# Binder residues on the N-terminal segment and neighboring strands of a DUF1491 family protein

The surface covered by the binder joins three parts of the target: the extended N-terminal segment, the faces of neighboring strands, and one side of a helix. Nonpolar patches lie between arginines and a few acidic residues, so a binder meets both greasy and charged ground. The target was a DUF1491 family protein from Rhodobacterales, and the binder was a nanobody of 126 residues. Structures and outcomes alike were computed: every change in binding given here is a prediction, and none was measured. Whether any of these designs binds in reality is unknown.

Target sequence: MNVRITTEFWISAYRKRLQLLEIPAFVVKKGDDTAGSILIKLNRLDGNAELFHRTLNENFDREWTLFSAASETEIDNTITQQLKFDADLWVLEVEDKNGRHLLDDKSLNA

Starting nanobody sequence: DVQLVESGGGLVQAGGSLRLSCAASGFRIRGYIMYWGRQAPGKGREWVSGIERFFGSPAYASSVKGRFTISRDNAKNTLYLQMNNLKPEDTALYYCVKQEYSDDFTLTRDDGFYYWGQGTQVTVSS

The two are predicted to dock like this:
């Protein structure tokens, strides 16, 4: 079955799943509702953060992949540079010291 | 309107190299996931390589990894495929492909809508 969903719908479903586990998630930057791309910042609440994005694997399926793990300042700088190139981009921040980002849940991945 | 014009194909001996180009018009390639696809005689279409829009992360089919390199020049609105150490199995019509949406959240990989160019023939003699 072909199921196409908007970026906004995916984000809403993702935030709801985090909410059920009481993991705070914030929209730092709103992008294009229909087809905007998404960066996920995981804040470890210790001065460090991780940045996730979707990439193509060898089977050309899209999967969430760690782009960088660094200080929160370095991650924020990376995000700022990407926003200069793309107004369509969504940025979400997830806060969890144990790193529960839920991006490995296949029901959320496309 | 979207146009994708491939060039750079030809006849080459095994072990040789070719560089394919895809001139795009009607959209900016930086804003979309772009691919190279191919179709060998008597076979279906297959993905060869893809490049993500933001960080330019490349992906390659296992059969070409280490030999092919996808790249783009956003200023020239052009996608490239550098093909090294070519093999007879690489003989195919090669297509430049644009994903319809800048990003896509579909639940199957075959449910995307794509714009395909006319293709450029690559023939590798043994």
């Amino acid at each position: 079955m072909n199921v196409r969903i908007t970026t906004e719908f995916w984000i809403s479903a993702y935030r709801k799943r985090l909410q059920l586990l009481e993991i705070p998630a914030f929209v730092v930057k709103k992008g294009d509702d229909t087809a905007g791309s998404i960066l996920i910042k995981l804040n470890r609440l210790d001065g460090n953060a991780e940045l996730f994005h979707r990439t193509l694997n060898e089977n050309f399926d899209r999967e969430w992949t760690l782009f960088s793990a660094a200080s929160e300042t370095e991650i924020d700088n990376t995000i700022t540079q990407q926003l200069k190139f793309d107004a369509d981009l969504w940025v979400l921040e997830v806060e969890d010291k144990n790193g529960r980002h839920l991006l490995d849940d296949k029901s959320l991945n496309a | 309107d979207v146009q994708l014009v491939e060039s750079g194909g030809g006849l080459v001996q095994a072990g040789g190299s070719l560089r394919l180009s895809c001139a795009a018009s009607g959209f900016r390639i930086r804003g979309y996931i772009m691919y190279w696809g191919r179709q060998a005689p008597g076979k279906g279409r297959e993905w060869v390589s893809g490049i993500e829009r933001f960080f330019g992360s490349p992906a390659y089919a296992s059969s070409v990894k280490g030999r092919f390199t996808i790249s783009r020049d956003n200023a020239k609105n052009t996608l490239y495929l550098q093909m090294n150490n070519l093999k007879p199995e690489d003989t195919a019509l090669y297509y430049c492909v644009k994903q319809e949406y800048s990003d896509d959240f579909t639940l199957t990989r075959d449910d995307g809508f794509y714009y395909w160019g006319q293709g450029t023939q690559v023939t590798v003699s043994s």

Residues are numbered sequentially along each chain, not by an antibody scheme. In the starting model, binder CDR3 ran beside target residues N2 to I5, with binder F105 set among target I5, T7, W10, I38 and R54. Binder CDR2 reached the strands and helix: F55 lay against H53, F67, T78 and Q82, while R53 paired with D86. Binder E52 and D103 both formed salt bridges with target R62. Each trial changed the working design, meaning the best design so far.

## CDR3 acids and aromatic side chains

The first trial combined the mutations D103G and D104L. Binder D103 had formed salt bridges with target R54 and R62 and hydrogen bonds with S37 and A35; D104 had paired with R4. Against the target, the two mutations together were predicted to have no clear effect, and the working design was kept. G103 made only slight contacts, while L104 settled against T34 and A35. These new nonpolar contacts may have offset the lost charge pairs.

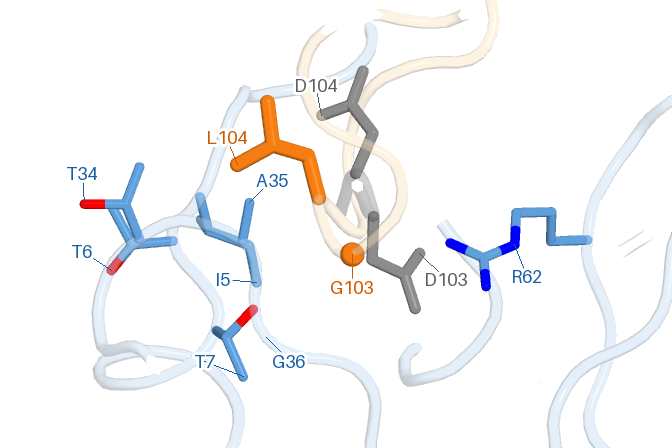
Close-up of D103G and D104L, with the old side chains in gray, the new ones in orange and target residues including A35, G36 and R62 in blue. Throughout, dashed lines are the polar contacts of just the one model drawn; a bond that most other predictions lack is treated as absent in the text.

The second trial paired F55I with Y101I. Binder F55 had covered target H53, F67, T78 and Q82, and Y101 had rested on R4 and A35. Model output for the pair indicated severely impaired binding to the target, so neither mutation was carried forward. The model gave no reliable placement for the variant, and its contacts cannot be read. Isoleucine lacks an aromatic ring, which may have left both sites poorly filled.

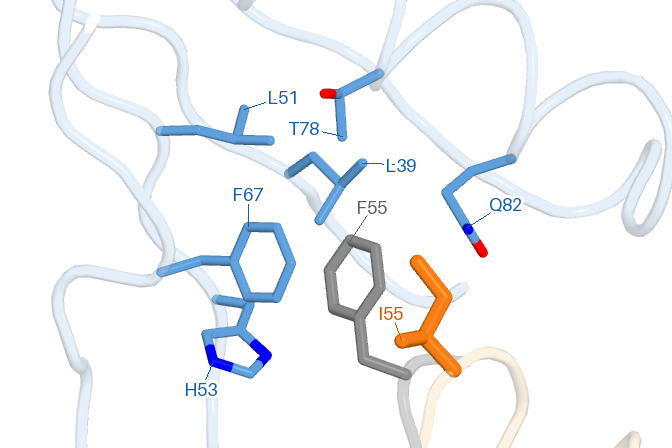
Close-up of F55I laid onto the earlier design's pose, with target residues H53, F67, T78 and Q82.

The third trial joined D103F to F105I, replacing the acid that faced target R54 and R62 and the phenylalanine beside W10 and I38. The double variant's engagement with the target was predicted to fade, and the working design stood. F103 lay against S37 and R62 without a charge pair, and I105 kept only W10 and R54. The smaller isoleucine probably filled the F105 site less well, though the trial cannot separate the two mutations.

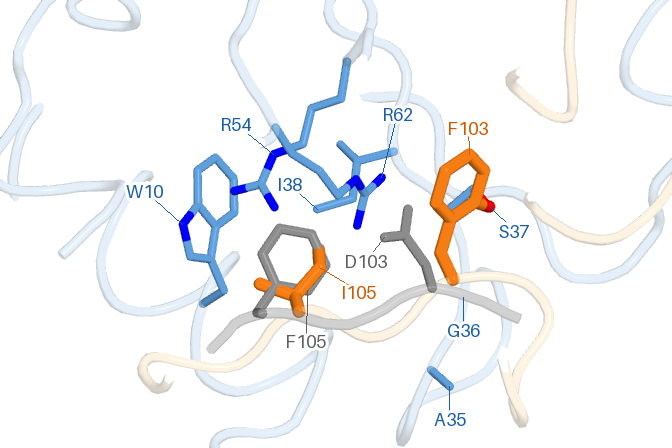
Close-up of F105I and D103F, with target residues W10, S37, I38, R54 and R62.

The fourth trial brought together R30K, Y101D and F105N. Binder R30 had lain against target F85, Y101 against R4 and A35, and F105 within its nonpolar site. Against the target, the combination was predicted to be strongly unfavorable, and it was dropped. No dependable pose emerged. A polar asparagine at 105 seems poorly suited to neighbors such as W10 and I38, but the loss cannot be assigned to it alone.

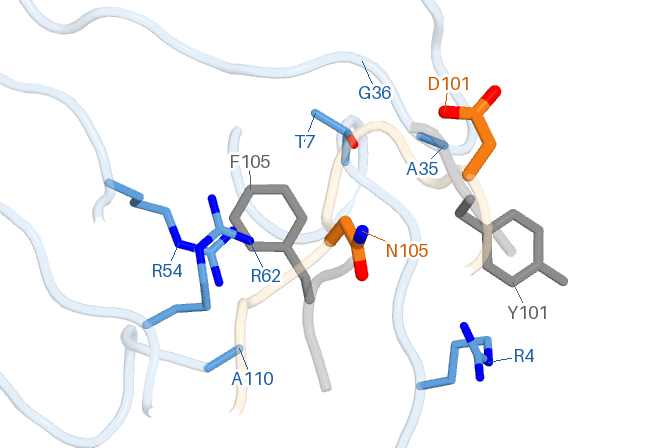
Close-up of F105N and Y101D laid onto the earlier design's pose, with target residues R4, T7, A35, R54 and R62.

The fifth trial combined I51F, F105W and T106E. Binder I51 had only grazed target L56, T106 had touched R4, and F105 had held its usual nonpolar contacts. Model output for the triple variant showed badly impaired binding to the target, and the working design was unchanged. Again the pose was too uncertain to interpret. Tryptophan is larger than phenylalanine and may have been too bulky for the 105 site.

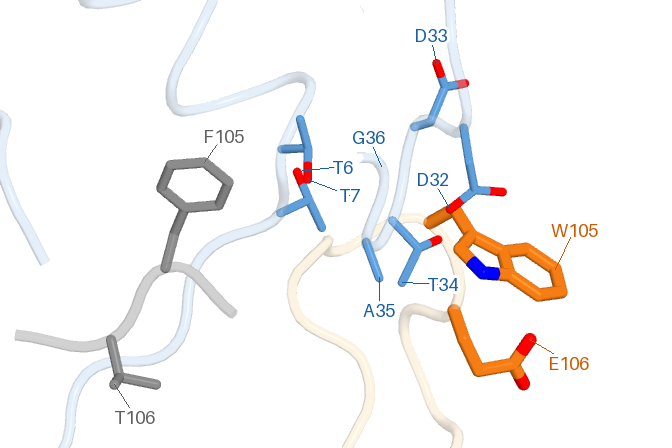
Close-up of F105W and T106E laid onto the earlier design's pose, with target residues T6, T7, T34 and A35.

The sixth trial introduced A59D, Y101M and S102T. Binder A59 had sat against target L56, Y101 against R4 and A35, and the S102 side chain had hydrogen-bonded to the backbone of A35. The triple variant's engagement with the target was predicted to fade sharply, so it was set aside. Its pose was unreliable too. One plausible contributor was the aspartate, whose charge suits nonpolar L56 poorly.

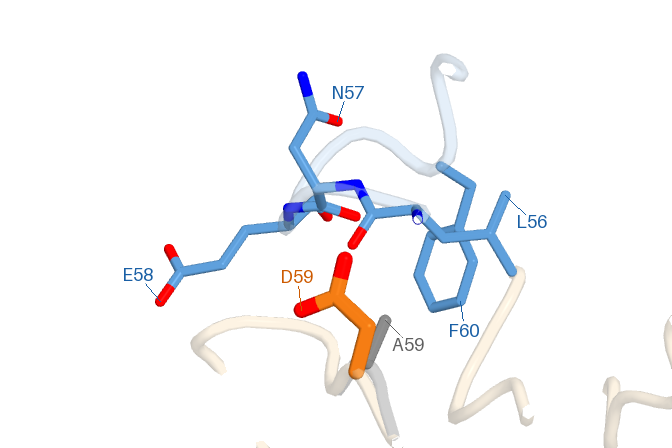
Close-up of A59D laid onto the earlier design's pose, with target residues L56, N57, E58 and F60.

## CDR2 and the far end of CDR3

The seventh trial paired R53K with G112S. Binder R53 had hydrogen-bonded to target S37 and formed a salt bridge with D86, whereas G112 had no lasting contact. Against the target, the pair was predicted to be favorable, and both mutations entered the working design. K53 preserved both of the arginine's interactions, and S112 gained a hydrogen bond to N2. Nearby, T108 bonded with V3 and the D110 side chain with the backbone of M1. The added polar contacts along the N-terminal segment may explain the gain, but the two mutations were not tested apart.

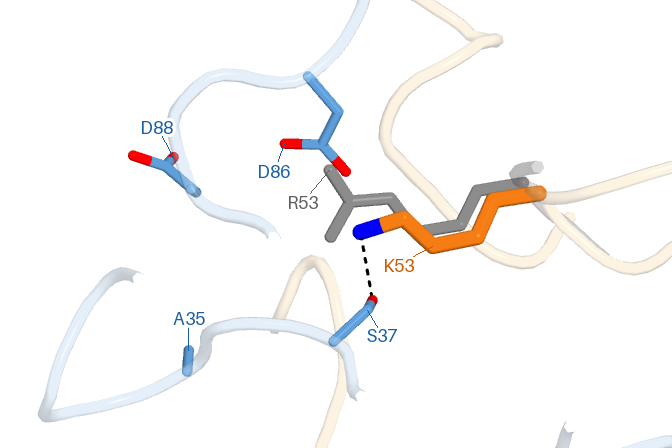
Close-up of R53K, with target residues A35, S37, D86 and D88.

The eighth trial combined E52Q, T108I and F113T. Binder E52 had formed a salt bridge with target R62 and a side-chain hydrogen bond to the backbone of L56; T108 had bonded to M1 and V3, and F113 had lain against N2. Model output for this variant pointed to severely impaired binding to the target, and none of the three was retained. No trustworthy pose was available. Glutamine has no charge to pair with R62, which may have contributed.

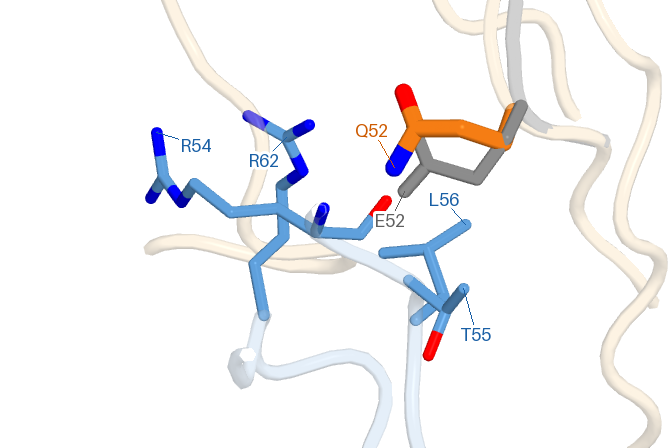
Close-up of E52Q laid onto the earlier design's pose, with target residues R54, T55, L56 and R62.

The ninth trial joined F55L to L107F. Binder F55 had touched target H53, F67, T78 and Q82, while L107 had met V3 and A110. The double variant's engagement with the target was predicted to fade, and the working design remained in place. F107 kept its contacts and added R4 and I5, but L55 retained only F67, and neighboring F54 lost S37 and L89. The smaller, non-aromatic leucine at 55 probably covered too little of the surface.

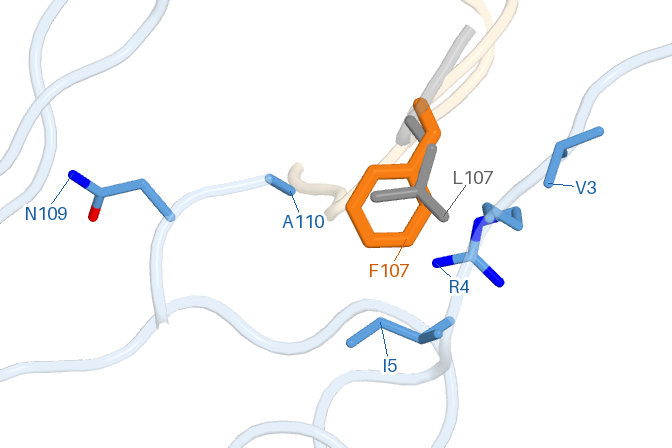
Close-up of L107F, with target residues V3, R4, I5, N109 and A110.

The tenth trial paired F55L with T108V. The phenylalanine had the same four target neighbors, and the T108 side chain had hydrogen-bonded to the backbone of M1 and V3. Against the target, this pair was predicted to be unfavorable and was not adopted. L55 again kept only F67. V108 retained the backbone pairing with V3 but lost the side-chain hydrogen bonds, which valine cannot form; either change could have contributed.

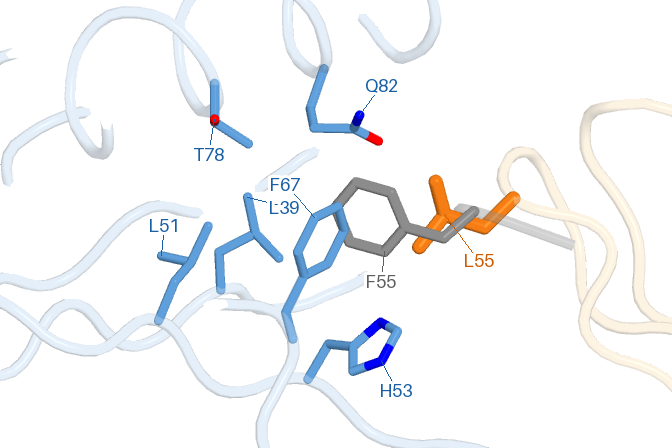
Close-up of F55L, with target residues L39, L51, H53, F67, T78 and Q82.

## The middle of CDR3

The eleventh trial combined D104G with F105Y. Binder D104 had made a backbone hydrogen bond to target R54, and F105 had occupied the site formed by I5, T7, W10, I38 and R54. Model output for the pair indicated impaired binding to the target, so the working design was kept. G104 and Y105 made only slight contacts, and the backbone pairing with I5 was gone. Tyrosine's added hydroxyl may suit this largely nonpolar site poorly, although D104G changed alongside it.

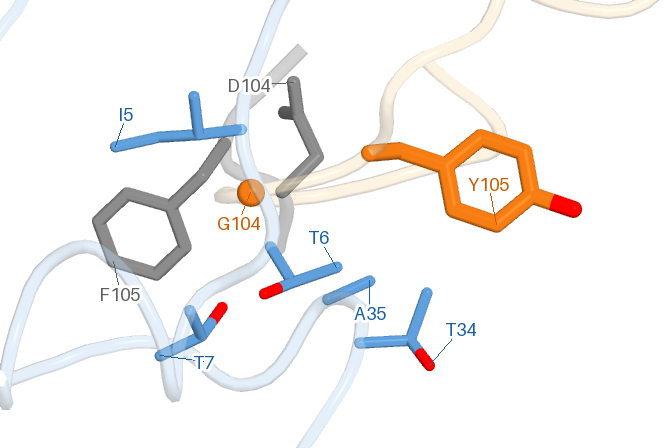
Close-up of F105Y and D104G, the old binder laid onto the new pose, with target residues I5, T6, T7, T34 and A35.

The twelfth trial brought in D103V, D104E and T108S. Binder D103 had paired with target R54 and R62, D104 had bonded to R54 through its backbone, and T108 had held M1 and V3. The triple variant's engagement with the target was predicted to fade, and no mutation was carried on. E104 took over both arginine salt bridges, V103 moved against R4, and S108 bonded to N2 instead of M1 and V3. Binder K53, however, lost D86 and came near R62, where like charges would repel; this may have outweighed the preserved acid.

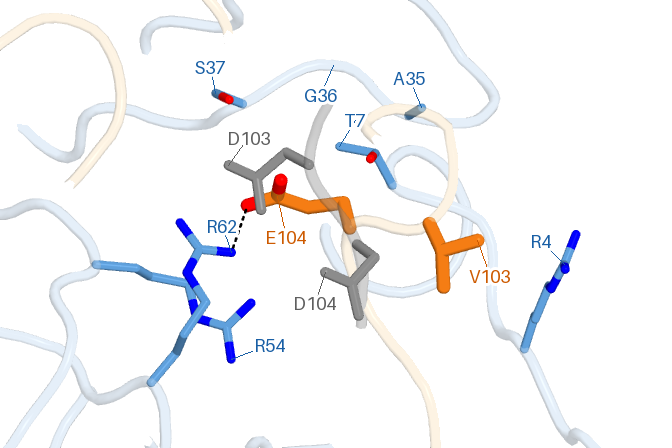
Close-up of D104E and D103V, with target residues R4, S37, R54 and R62.

The thirteenth trial combined L107M, T108Y and F113Y. Binder L107 had met target V3 and A110, T108 had bonded to M1 and V3, and F113 had touched N2. Against the target, the trio was predicted to be unfavorable, leaving the working design as it was. M107 and Y113 made no lasting contact, Y108 reached only N2, and F105 lost its backbone bond with I5. Tyrosine is much larger than threonine and may have disturbed the close fit beside V3.

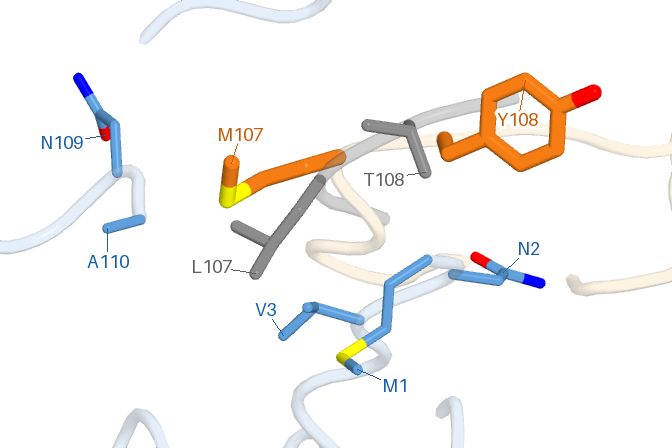
Close-up of T108Y and L107M, with target residues M1, N2, V3, N109 and A110.

## CDR2 on the helix, CDR3 beside R4

The fourteenth trial introduced F54L, S102P and T106L. Binder F54 had lain against target S37, Q82, D86 and L89; the S102 side chain had bonded to the backbone of A35, and T106 had made slight contacts near R4. Model output for the triple variant showed improved binding to the target, and all three mutations joined the working design. L54 met S37, L39 and L89 and formed a backbone hydrogen bond to Q82. L106 lay against R4, while P102 kept only slight contacts. The compact, nonpolar leucine at 54 probably suited L39 and L89, but the trial does not isolate its share.

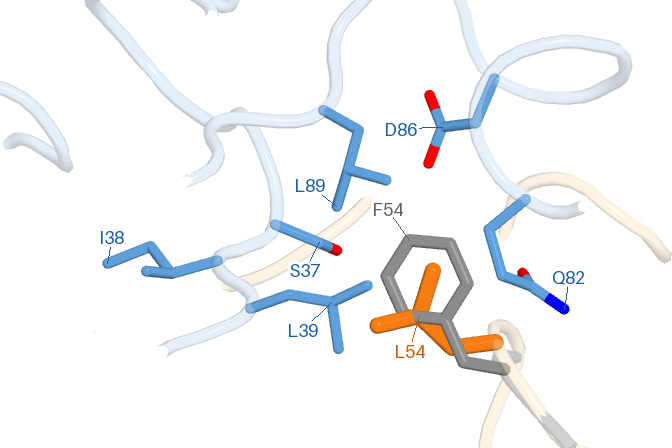
Close-up of F54L, with target residues S37, L39, Q82, D86 and L89.

The fifteenth trial paired D103A with D104E. Binder D103 had formed salt bridges with target R54 and R62 and bonded to R4, A35 and S37; D104 had a backbone hydrogen bond to R54. The variant's engagement with the target was predicted to remain steady, and the working design was left unchanged. A103 rested on R4, while E104 formed salt bridges with both R54 and R62. Moving the negative charge one position along probably compensated for its loss at 103.

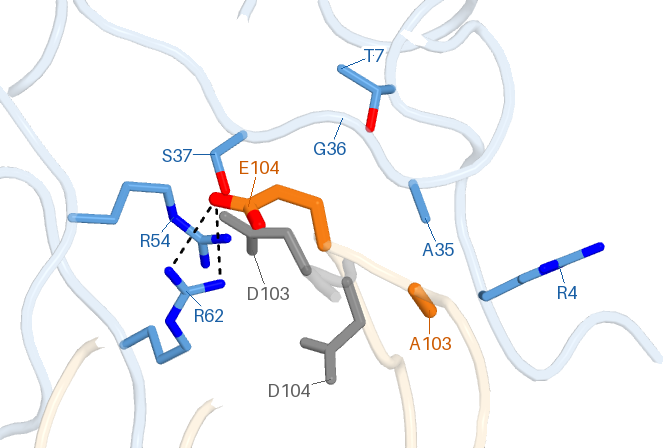
Close-up of D104E and D103A, with target residues R4, S37, R54 and R62.

The sixteenth trial combined Y101E, D104E and Y114F. Binder Y101 had rested on target R4 and A35, D104 had bonded to R54, and Y114 had no lasting contact. Against the target, the combination was predicted to be unfavorable and was not kept. E104 formed a salt bridge with R62, but E101 touched R4 only lightly, and F114 remained without a lasting contact. Glutamate lacks tyrosine's aromatic surface, a possible reason for the loss.

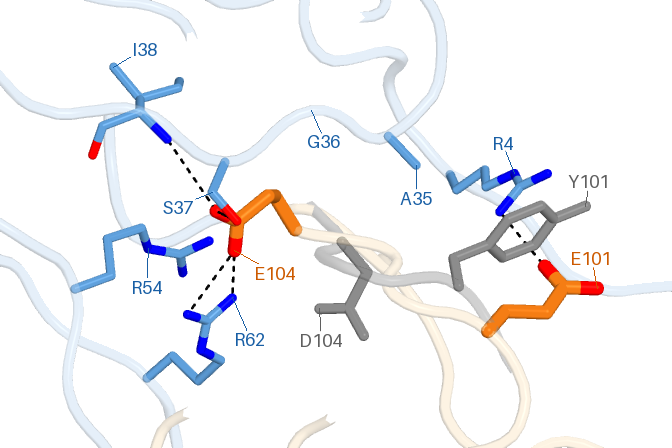
Close-up of D104E and Y101E, with target residues R4, A35, S37, R54 and R62.

The seventeenth trial joined Y101W to F105R, altering the tyrosine on target R4 and A35 and the phenylalanine near W10 and I38. Model output for the pair indicated severely impaired binding to the target, so the working design stood. W101 met R4 and T34, but R105 had no lasting contact, and the K53 salt bridge with D86 disappeared. A charged arginine probably could not replace phenylalanine in a nonpolar site that also adjoins R54.

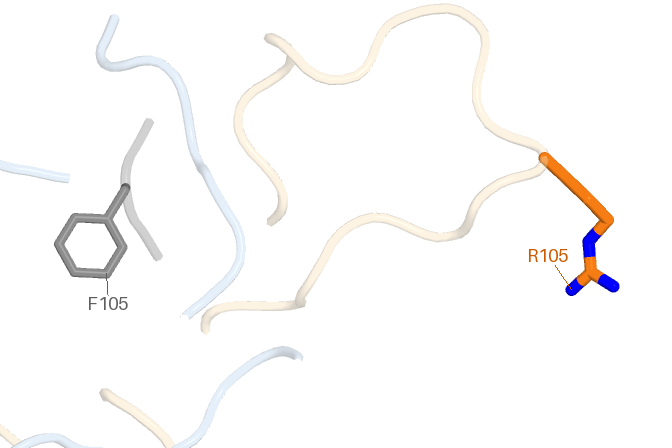
Close-up of F105R, the old binder laid onto the new pose, with no target residue close enough to be drawn.

The eighteenth trial combined Y101D and D103G. Binder Y101 had lain against target R4 and A35, and D103 had paired with R54 and R62. The double variant's engagement with the target was predicted to fade, and neither mutation was accepted. D101 formed a salt bridge with R4, and D104 formed one with R62, but G103 made only slight contact with A35. The new charge pairs apparently did not make up for the lost tyrosine surface and D103 interactions.

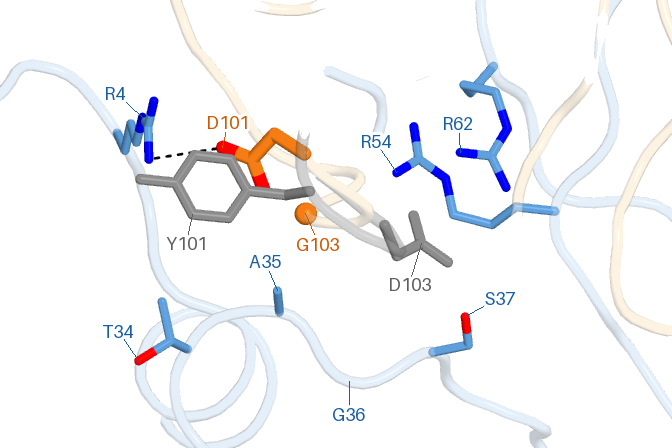
Close-up of D103G and Y101D, with target residues R4, A35, S37, R54 and R62.

The overall best was therefore the design from the fourteenth trial, carrying R53K, F54L, S102P, T106L and G112S. Its binding was predicted to be far stronger than that of the starting nanobody.

Final nanobody sequence: DVQLVESGGGLVQAGGSLRLSCAASGFRIRGYIMYWGRQAPGKGREWVSGIEKLFGSPAYASSVKGRFTISRDNAKNTLYLQMNNLKPEDTALYYCVKQEYPDDFLLTRDDSFYYWGQGTQVTVSS

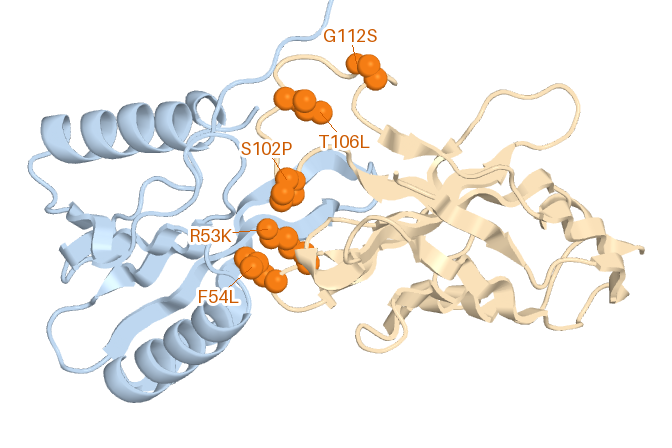
The whole final complex, with the target in pale blue, the binder in pale orange and the side chains that differ from the start as orange spheres.

## What this target wants from a binder

The predictions favored phenylalanine at binder position 105, among target I5, W10 and I38. Isoleucine, asparagine, tryptophan, tyrosine and arginine all appeared in weaker variants, though always with other mutations. Phenylalanine was likewise favored at 55, where isoleucine and leucine fared worse in company. Tyrosine at 101 was never improved upon, but its partners also changed each time.

In CDR2, a positive side chain at 53 suited target S37 and D86, and leucine at 54 belonged to the best combination. E52 appeared valuable opposite R62, and a small residue at 59 seemed the safer choice beside L56; each rests on a single combined trial. Near R54 and R62, an acid at 103 or 104 offered charge pairing, but it was neither strictly required nor sufficient. Threonine at 108 was favored along M1 and V3, since isoleucine, valine, serine and tyrosine all came with weaker predictions.

The predictions therefore advise against polar or charged replacements at 105, smaller side chains at 55, and trading Y101 for an acid to reach R4. Single mutations would be needed to settle how much each position contributes.